An arginine in a loop, with only a glycine between it and an aspartate, marks the site considered here on N-(5'-phosphoribosyl)anthranilate isomerase from Eubacteriales. The surrounding helices and loops are rich in glutamate, lysine and other polar residues.

Target sequence: MNGNRFRNGSVQAPKVKICGITSEREIEFINELEINYVGFVFAKSRRQVSVHHAVKLRKALRGDIMAVGVFTEADPSEINKVAEICGIDIIQLHCSGDTGQGQFSLPVWKAVRVKDNKEELIKALDGPYDAFVLDTYVKDKTGGTGVAFNWHLARGLSEERKIVLAGGLTADNVAEAIRIVRPQVVDVSTGVEGTCGKDEKKVKAFLHAARHI

The binder is an antibody Fv, and it starts as: VH: EVQLQESGPSLVKPSQTLSLTCSVTGDDIVVYFWSWIRKFPGNKLEYMGYISYDENSYYHPSLKSRISITRDTSKNQYYLQLNSVTTEDTATYYCASAAGYVWGAGTTVTVSS VL: DIVLTQSPATLSVTPGDSVSLSCRASQSANTPIHWYQQKSHESPRLLIKYASRRASGIPSRFSGSGSGTDFTLSINSVETEDFGMYFCQQFYKRLFTFGGGTKLEIK

Co-folded model of the target and the binder:
Amino acid sequence: MNGNRFRNGSVQAPKVKICGITSEREIEFINELEINYVGFVFAKSRRQVSVHHAVKLRKALRGDIMAVGVFTEADPSEINKVAEICGIDIIQLHCSGDTGQGQFSLPVWKAVRVKDNKEELIKALDGPYDAFVLDTYVKDKTGGTGVAFNWHLARGLSEERKIVLAGGLTADNVAEAIRIVRPQVVDVSTGVEGTCGKDEKKVKAFLHAARHI
Amino acid sequence: EVQLQESGPSLVKPSQTLSLTCSVTGDDIVVYFWSWIRKFPGNKLEYMGYISYDENSYYHPSLKSRISITRDTSKNQYYLQLNSVTTEDTATYYCASAAGYVWGAGTTVTVSS
Amino acid sequence: DIVLTQSPATLSVTPGDSVSLSCRASQSANTPIHWYQQKSHESPRLLIKYASRRASGIPSRFSGSGSGTDFTLSINSVETEDFGMYFCQQFYKRLFTFGGGTKLEIK
């Protein structure tokens, strides 16, 4: 029984991931909250962290919070090396092809960009991955629209696959997303950001919404 | 601002169950994990355990067989039950947020016949 | 399991003295040490988080240092309001562990 055991009417909520952590100040308030995963982004983005900085952040992170390393197209041996140095627990992989199961020393979460075709989505949820991160197709890296994908495309998928739901989540929409998708994990980044990285009040509002479904 | 308040008996007889309530105001109990901590007469602190948002509880191994931490989200409260108490359980009991960044005022419980 | 050993058990000082309190972990846990103060008739309060960062509202005479297994709380020029118990704390394997405490008392 490894999927979400609860349906509508249950008090059991999905686990929560806060992605794109870049500062010790963010780690400090995360340590006070009931957060399950933290994402460190090694790929090029405005939230990218260096290996050296990630090591410092990981050491400050509460020991029961799992560190997810977010990578794009890179040599698996380089990814494994960064993950070992930084104390990463899970590799989240954003690549266009299959990399192959035996090349990684850690569990792998495969990112899947959700368009508008359920058959393509179901087919993309294949391969030797420990979870699938469903993310909205993003043209604009500034995140200008905040539009989530049609969650009804992902209805029922969590019954046979571990689903990490991402893409445009906020405190205002996460309860609806959970009710439709029933993911094991919800993953938020920009939806809980303020002017200087992650905003504690927005993170708390997100947790409240995700846990009162 | 989060505030915590313990309530329950001040005197419990040996072999009985100690039951305490922590009432939380100023924040929702589902966003933090919540702890019970006690201070013995010799000024020693013991972390007893905590309850997670999903109602899973985690206990100090020495107490595992006789401790229970539960919650009621509709009342924004969480609870301690400690079974089969002895005089060695005489302590001041605190509820606390997470690691202990916010503490209740504490309630002194004496276990005596 | 982690055992936190604080020394000395009691430290008798005159106001104005500068003091250091020791906390030694039985093994490195890769997690930070926090320091708490408990005055008579009060609940514990957080003084220092992450070995060296003062909590909000804590006077600058309190400072923390150390890493690995050896940690120190320093109080420059002890004031009469500083007397009481001091505890170190560390999170390990889903539980928090407290040190045995140091009592700071007037000489």

Every structure and outcome below reflects how a predictive model sees the interface, and none comes from an experiment. Each round makes one substitution in the reference, the best design so far. Binder residues are marked heavy or light, and all others belong to the target. Numbering runs sequentially along each chain and follows no antibody scheme.

## Round 1: heavy 28

Heavy Asp28→Gln replaces a short acid in CDR-H1 with a longer, neutral amide. The starting design has no reliable placement on the target, so the aspartate has no assignable partners. Predicted affinity is lower, and the aspartate stays. The variant's placement is uncertain too, leaving no contacts to explain the drop.

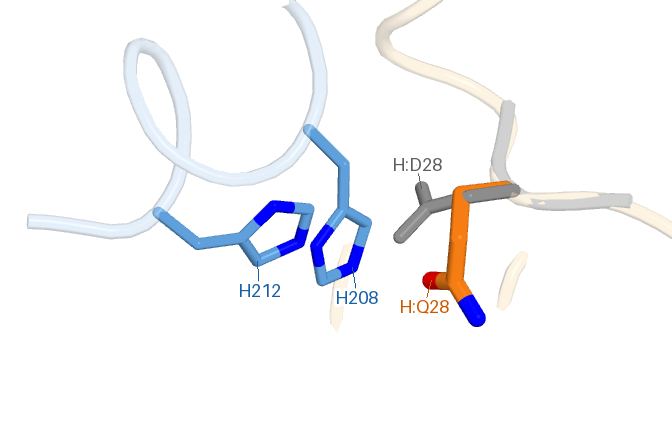
Heavy Asp28→Gln, with the old side chain in gray, the new one in orange, and target His208 and His212 in blue. Each close-up shows one of several predicted models, with close polar atoms joined by dashes; the description keeps to bonds found in a majority of the models.

## Round 2: light 94

Light Arg94→Ile exchanges a positive charge in CDR-L3, its partners unknown, for a branched hydrocarbon. Predicted affinity is about the same, and the reference stands. The complex remains too uncertain to interpret.

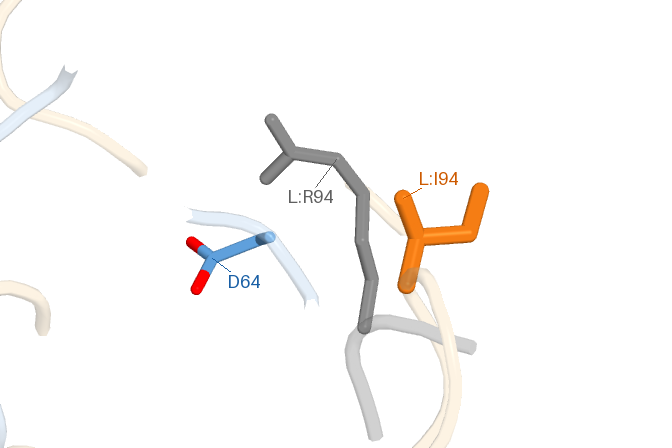
Light Arg94→Ile, shown with target Asp64.

## Round 3: heavy 32

In CDR-H1, heavy Tyr32→Leu removes a ring and hydroxyl whose contacts cannot be assigned. The result is lower predicted affinity, so tyrosine is retained. Without a dependable pose, the cause stays open.

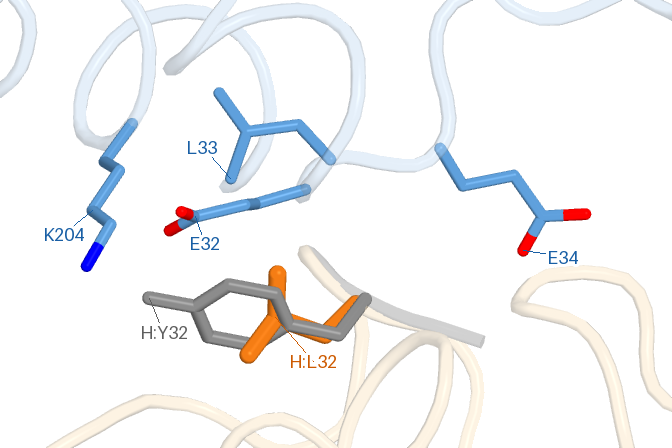
Heavy Tyr32→Leu, with target Glu32, Leu33, Glu34 and Lys204.

## Round 4: light 53

Light Arg53→Leu makes a charged CDR-L2 position hydrophobic, again with no established contacts to start from. Predicted affinity comes out lower, and the substitution is dropped. No trustworthy arrangement emerges to suggest why.

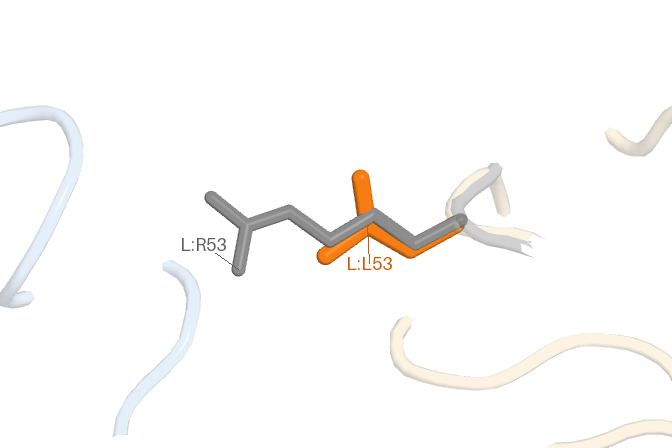
Light Arg53→Leu, with the old binder laid onto the new pose and no target residue near enough to draw.

## Round 5: light 50

Light Tyr50→Arg puts a long, positive side chain in CDR-L2, in place of an aromatic with no assignable partners. Predicted affinity is much higher, and this becomes the reference.

The Fv now takes a defined position, with light Arg50 forming a salt bridge to Glu28 and resting against it and Ala60. Pairing with this helical glutamate plausibly supplies an anchor that neutral tyrosine cannot.

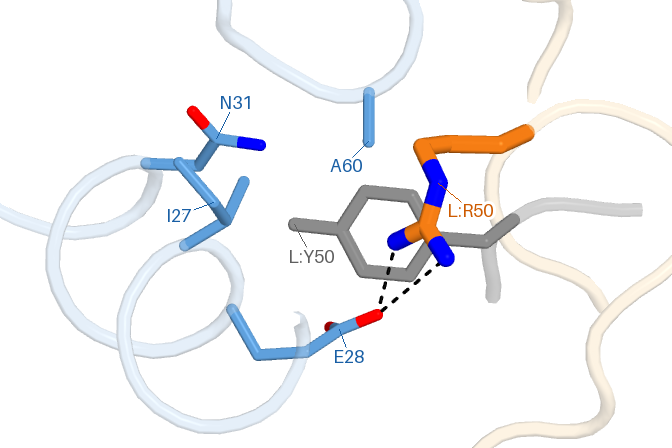
Light Tyr50→Arg, with target Ile27, Glu28, Asn31 and Ala60.

## Round 6: heavy 28

Heavy Asp28→Ser shortens a residue that now hydrogen-bonds to His208 and His212 and lies against the latter. Predicted affinity is lower, so the aspartate remains. The pose becomes uncertain again. Serine may be too short to engage the histidines, though no contacts are available to confirm this.

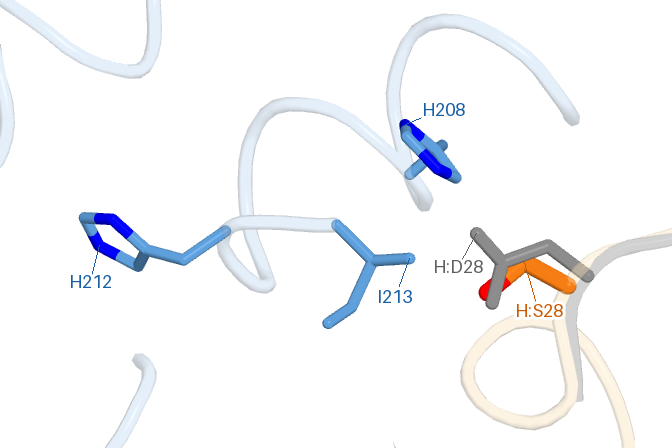
Heavy Asp28→Ser, with target His208, His212 and Ile213.

## Round 7: heavy 28

Heavy Asp28→Tyr offers the same two histidines a large ring in place of their hydrogen-bonding partner. Predicted affinity hardly moves, and the reference is unchanged. The tyrosine leans on His208, and heavy Val31 gains contact with Lys204. This packing may roughly repay the lost hydrogen bonds.

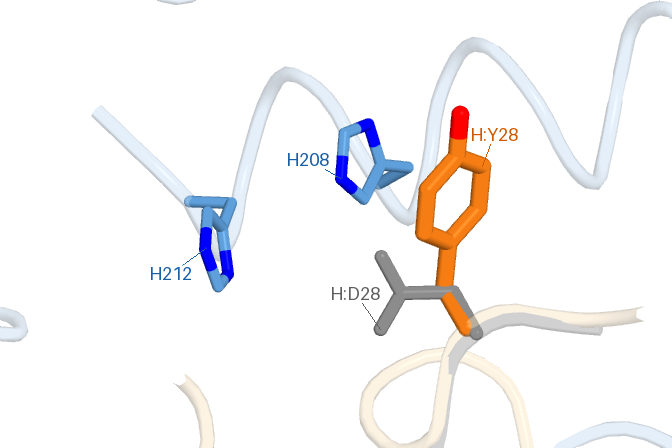
Heavy Asp28→Tyr, with target His208 and His212.

## Round 8: light 32

Light Pro32→Asn changes a CDR-L1 residue that makes no consistent contact with the target. The variant has higher predicted affinity and is carried forward.

The asparagine hydrogen-bonds to the backbone of Leu61 and Gly63. Light Thr31 gains a bond to the Lys59 backbone, while light Tyr92 meets Gly63 and bonds backbone to backbone with Asp64, although light Phe91 loses touch with Asp64. Proline cannot donate a hydrogen bond and restricts its own backbone, so asparagine probably helps both directly and by letting its neighbours settle along the target loop.

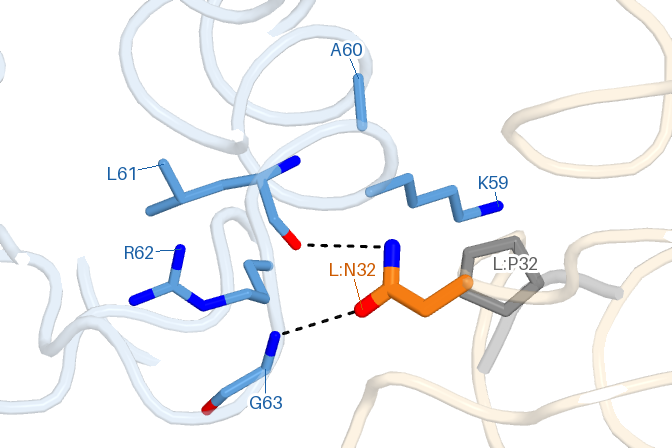
Light Pro32→Asn, with the target stretch from Lys59 to Gly63.

## Round 9: heavy 33

Heavy Phe33→Glu puts an acid in CDR-H1 where a ring rests against Glu34 and Arg62. Predicted affinity is much lower, and the variant is set aside.

The new glutamate makes a salt bridge to Arg62, but it also sits close to Glu34 and Asp64, and heavy Ser52 loses its hydrogen bond to Glu34. Repulsion likely outweighs the attraction. A new charge has to suit the whole neighbourhood of its partner.

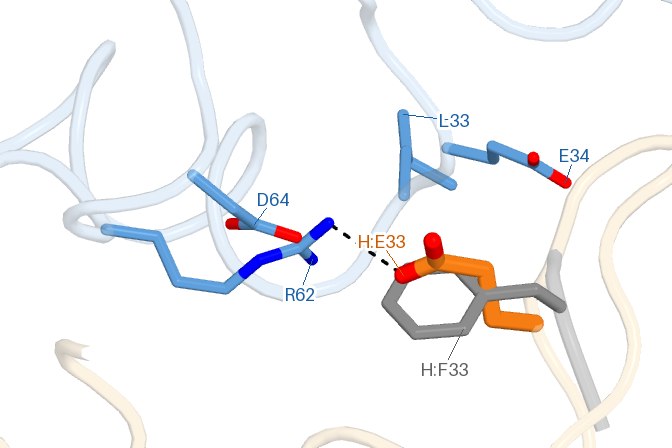
Heavy Phe33→Glu, with target Leu33, Glu34, Arg62 and Asp64.

## Round 10: heavy 31

Heavy Val31→Ile adds a carbon to a CDR-H1 residue that touches Leu33 and Leu207 and shares a backbone hydrogen bond with Glu34. With predicted affinity essentially level, valine stays.

Isoleucine keeps the backbone bond and Leu207, but trades Leu33 for Lys204 and His208. Hydrogen bonds from heavy Ser52 and heavy Tyr53 to Glu34 disappear, as does that from light Asn32 to Gly63. Gains and losses appear to cancel.

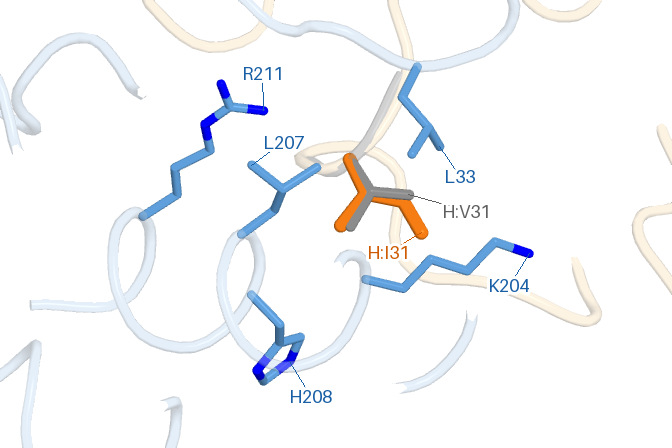
Heavy Val31→Ile, with target Leu33, Lys204, Leu207 and His208.

## Round 11: light 96

Light Phe96→Tyr adds a hydroxyl to a CDR-L3 ring that only grazes Arg62 and Asp64. Predicted affinity is higher, and the tyrosine joins the reference. It hydrogen-bonds to Asp64. The likely benefit is that the carboxylate gains a donor while the binder keeps its ring and adds no charge.

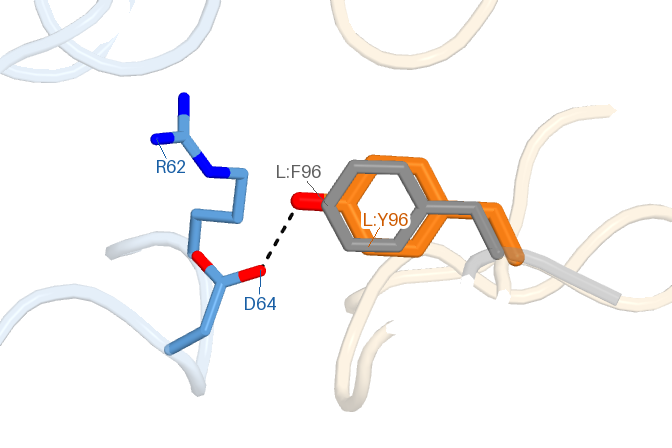
Light Phe96→Tyr, with target Arg62 and Asp64.

## Round 12: heavy 28

Heavy Asp28→Gln returns, now in a reference whose aspartate touches and hydrogen-bonds to both His208 and His212. There is little change in predicted affinity, and aspartate is kept.

Glutamine lies against His208 without those bonds, and heavy Val31 also reaches His208, perhaps compensating. The contrast with round 1 shows that a substitution's effect depends on the design around it.

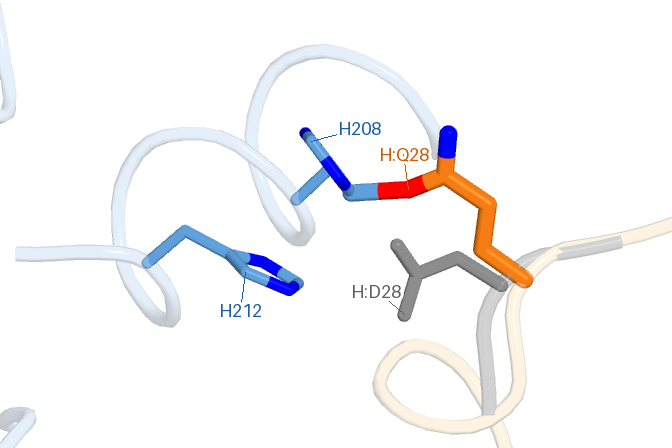
Heavy Asp28→Gln, with target His208 and His212.

## Round 13: heavy 33

Heavy Phe33→Gly removes the entire side chain that contacts Glu34 and Arg62. Higher predicted affinity makes this the new reference.

Glycine scarcely reaches Glu34, but heavy Tyr50 now hydrogen-bonds to that glutamate, and the backbone of light Arg94 bonds to Asp64. Extra room or flexibility may let these polar groups meet, without the repulsion that glutamate seems to bring here. A residue can touch the target and still be in the way.

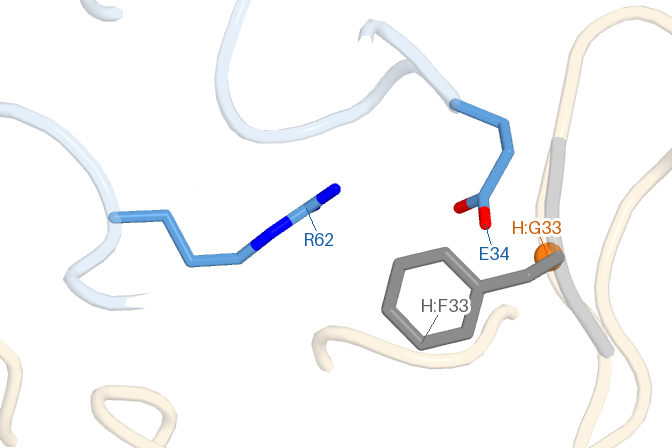
Heavy Phe33→Gly, with target Glu34 and Arg62.

## Round 14: heavy 31

Heavy Val31→Ile is tried in the updated reference, where valine still contacts Leu33, Leu207 and the Glu34 backbone. Predicted affinity holds about steady, and the substitution is not adopted. The backbone bond and Leu207 contact persist. Isoleucine leaves Leu33 and reaches Lys204, while heavy Asp27 stops packing against that lysine, which suggests another even trade.

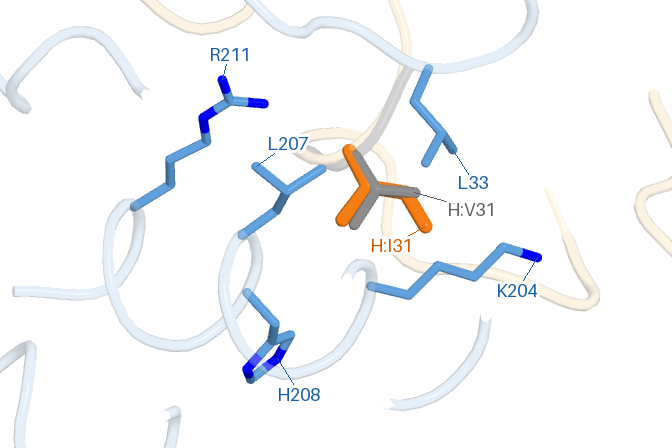
Heavy Val31→Ile, with target Leu33, Lys204, Leu207 and Arg211.

## Round 15: light 92

Light Tyr92→Leu alters a CDR-L3 residue that covers Gly63 and makes backbone-to-backbone hydrogen bonds with Gly63 and Asp64. Predicted affinity ends up lower, so tyrosine stays.

Leucine still touches Gly63, but those bonds vanish, along with the backbone bonds from light Thr31 to Lys59 and from light Arg94 to Asp64. A flat ring may fit over glycine in a way that keeps the backbones aligned.

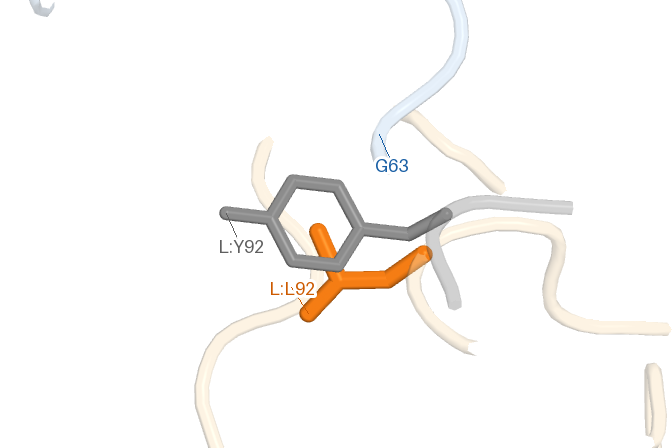
Light Tyr92→Leu, with target Gly63.

## Round 16: light 30

Light Asn30→Asp turns a CDR-L1 amide lying against Lys59 into an acid of similar shape. Predicted affinity is far lower, and the reference keeps asparagine.

The aspartate merely brushes Lys59 and forms no salt bridge. Light Thr31 loses its backbone pairing with Lys59, and light Asn32 loses its bond to Leu61 and its contact with Arg62. Light Arg53 gains a salt bridge to Glu28, apparently too little to offset the loosening of CDR-L1.

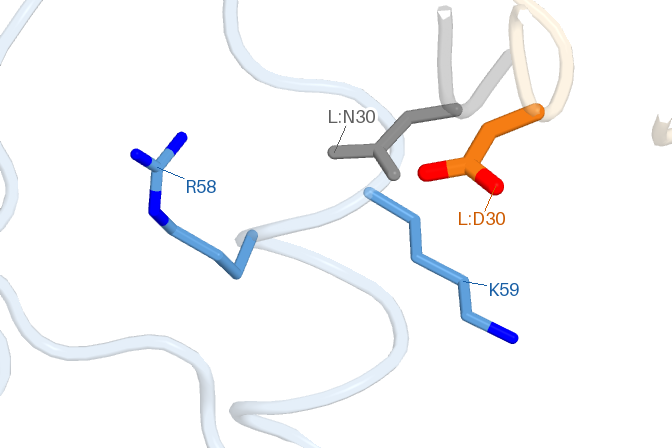
Light Asn30→Asp, with target Arg58 and Lys59.

## Round 17: heavy 53

Heavy Tyr53→His shrinks a CDR-H2 ring that contacts Glu34 and Arg211 and hydrogen-bonds to the Pro14 backbone. This gives lower predicted affinity and is not kept.

Histidine preserves the packing and bonds to Asn36 and Arg211, but no longer to Pro14. Tyrosine's longer reach to that backbone may be worth more than the replacement bonds.

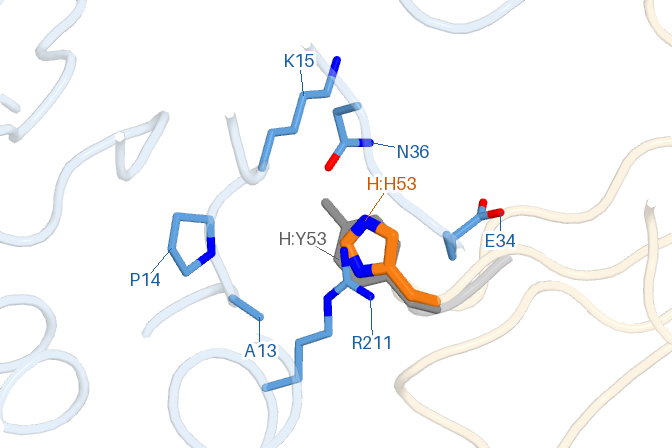
Heavy Tyr53→His, with target Pro14, Glu34, Asn36 and Arg211.

## What this target wants

The best design overall is the reference from round 13, which combines light Tyr50→Arg, light Pro32→Asn, light Phe96→Tyr and heavy Phe33→Gly. Its interface is confidently modelled, and its predicted affinity is much higher than that of the starting design.

Final sequence: VH: EVQLQESGPSLVKPSQTLSLTCSVTGDDIVVYGWSWIRKFPGNKLEYMGYISYDENSYYHPSLKSRISITRDTSKNQYYLQLNSVTTEDTATYYCASAAGYVWGAGTTVTVSS VL: DIVLTQSPATLSVTPGDSVSLSCRASQSANTNIHWYQQKSHESPRLLIKRASRRASGIPSRFSGSGSGTDFTLSINSVETEDFGMYFCQQFYKRLYTFGGGTKLEIK

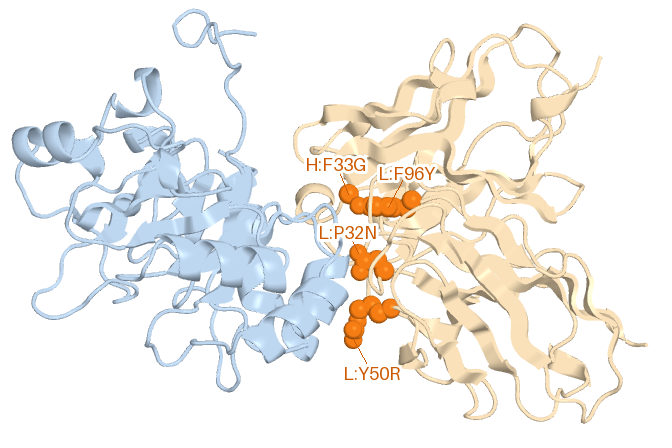
The whole final complex, with the target in pale blue, the binder in pale orange, and side chains that differ from the start as orange spheres.

On the light chain, the predictions favor positive charge facing Glu28, supplied by light Arg50 alongside the framework's light Lys49. From Lys59 to Asp64 they favor hydrogen bonds to the target backbone, made by light Thr31, light Asn32 and the aromatic light Tyr92, with a neutral amide at light 30. Asp64 also takes a hydrogen bond from light Tyr96 and a salt bridge from light Arg94.

On the heavy chain, they favor glycine at position 33, with heavy Tyr50 bonding to Glu34 and heavy Tyr53 reaching Pro14. Heavy Asp27 and heavy Tyr32 engage Lys204. Heavy 31 accepts valine or isoleucine against Leu207, and once the pose is established, heavy 28 tolerates aspartate, glutamine or tyrosine beside His208.

The predictions disfavor serine at heavy 28, histidine at heavy 53 and leucine at light 92, as well as leucine at heavy 32 or light 53 in the starting design. Above all, they argue against acids at heavy 33 and light 30, even though each has a positive target residue nearby.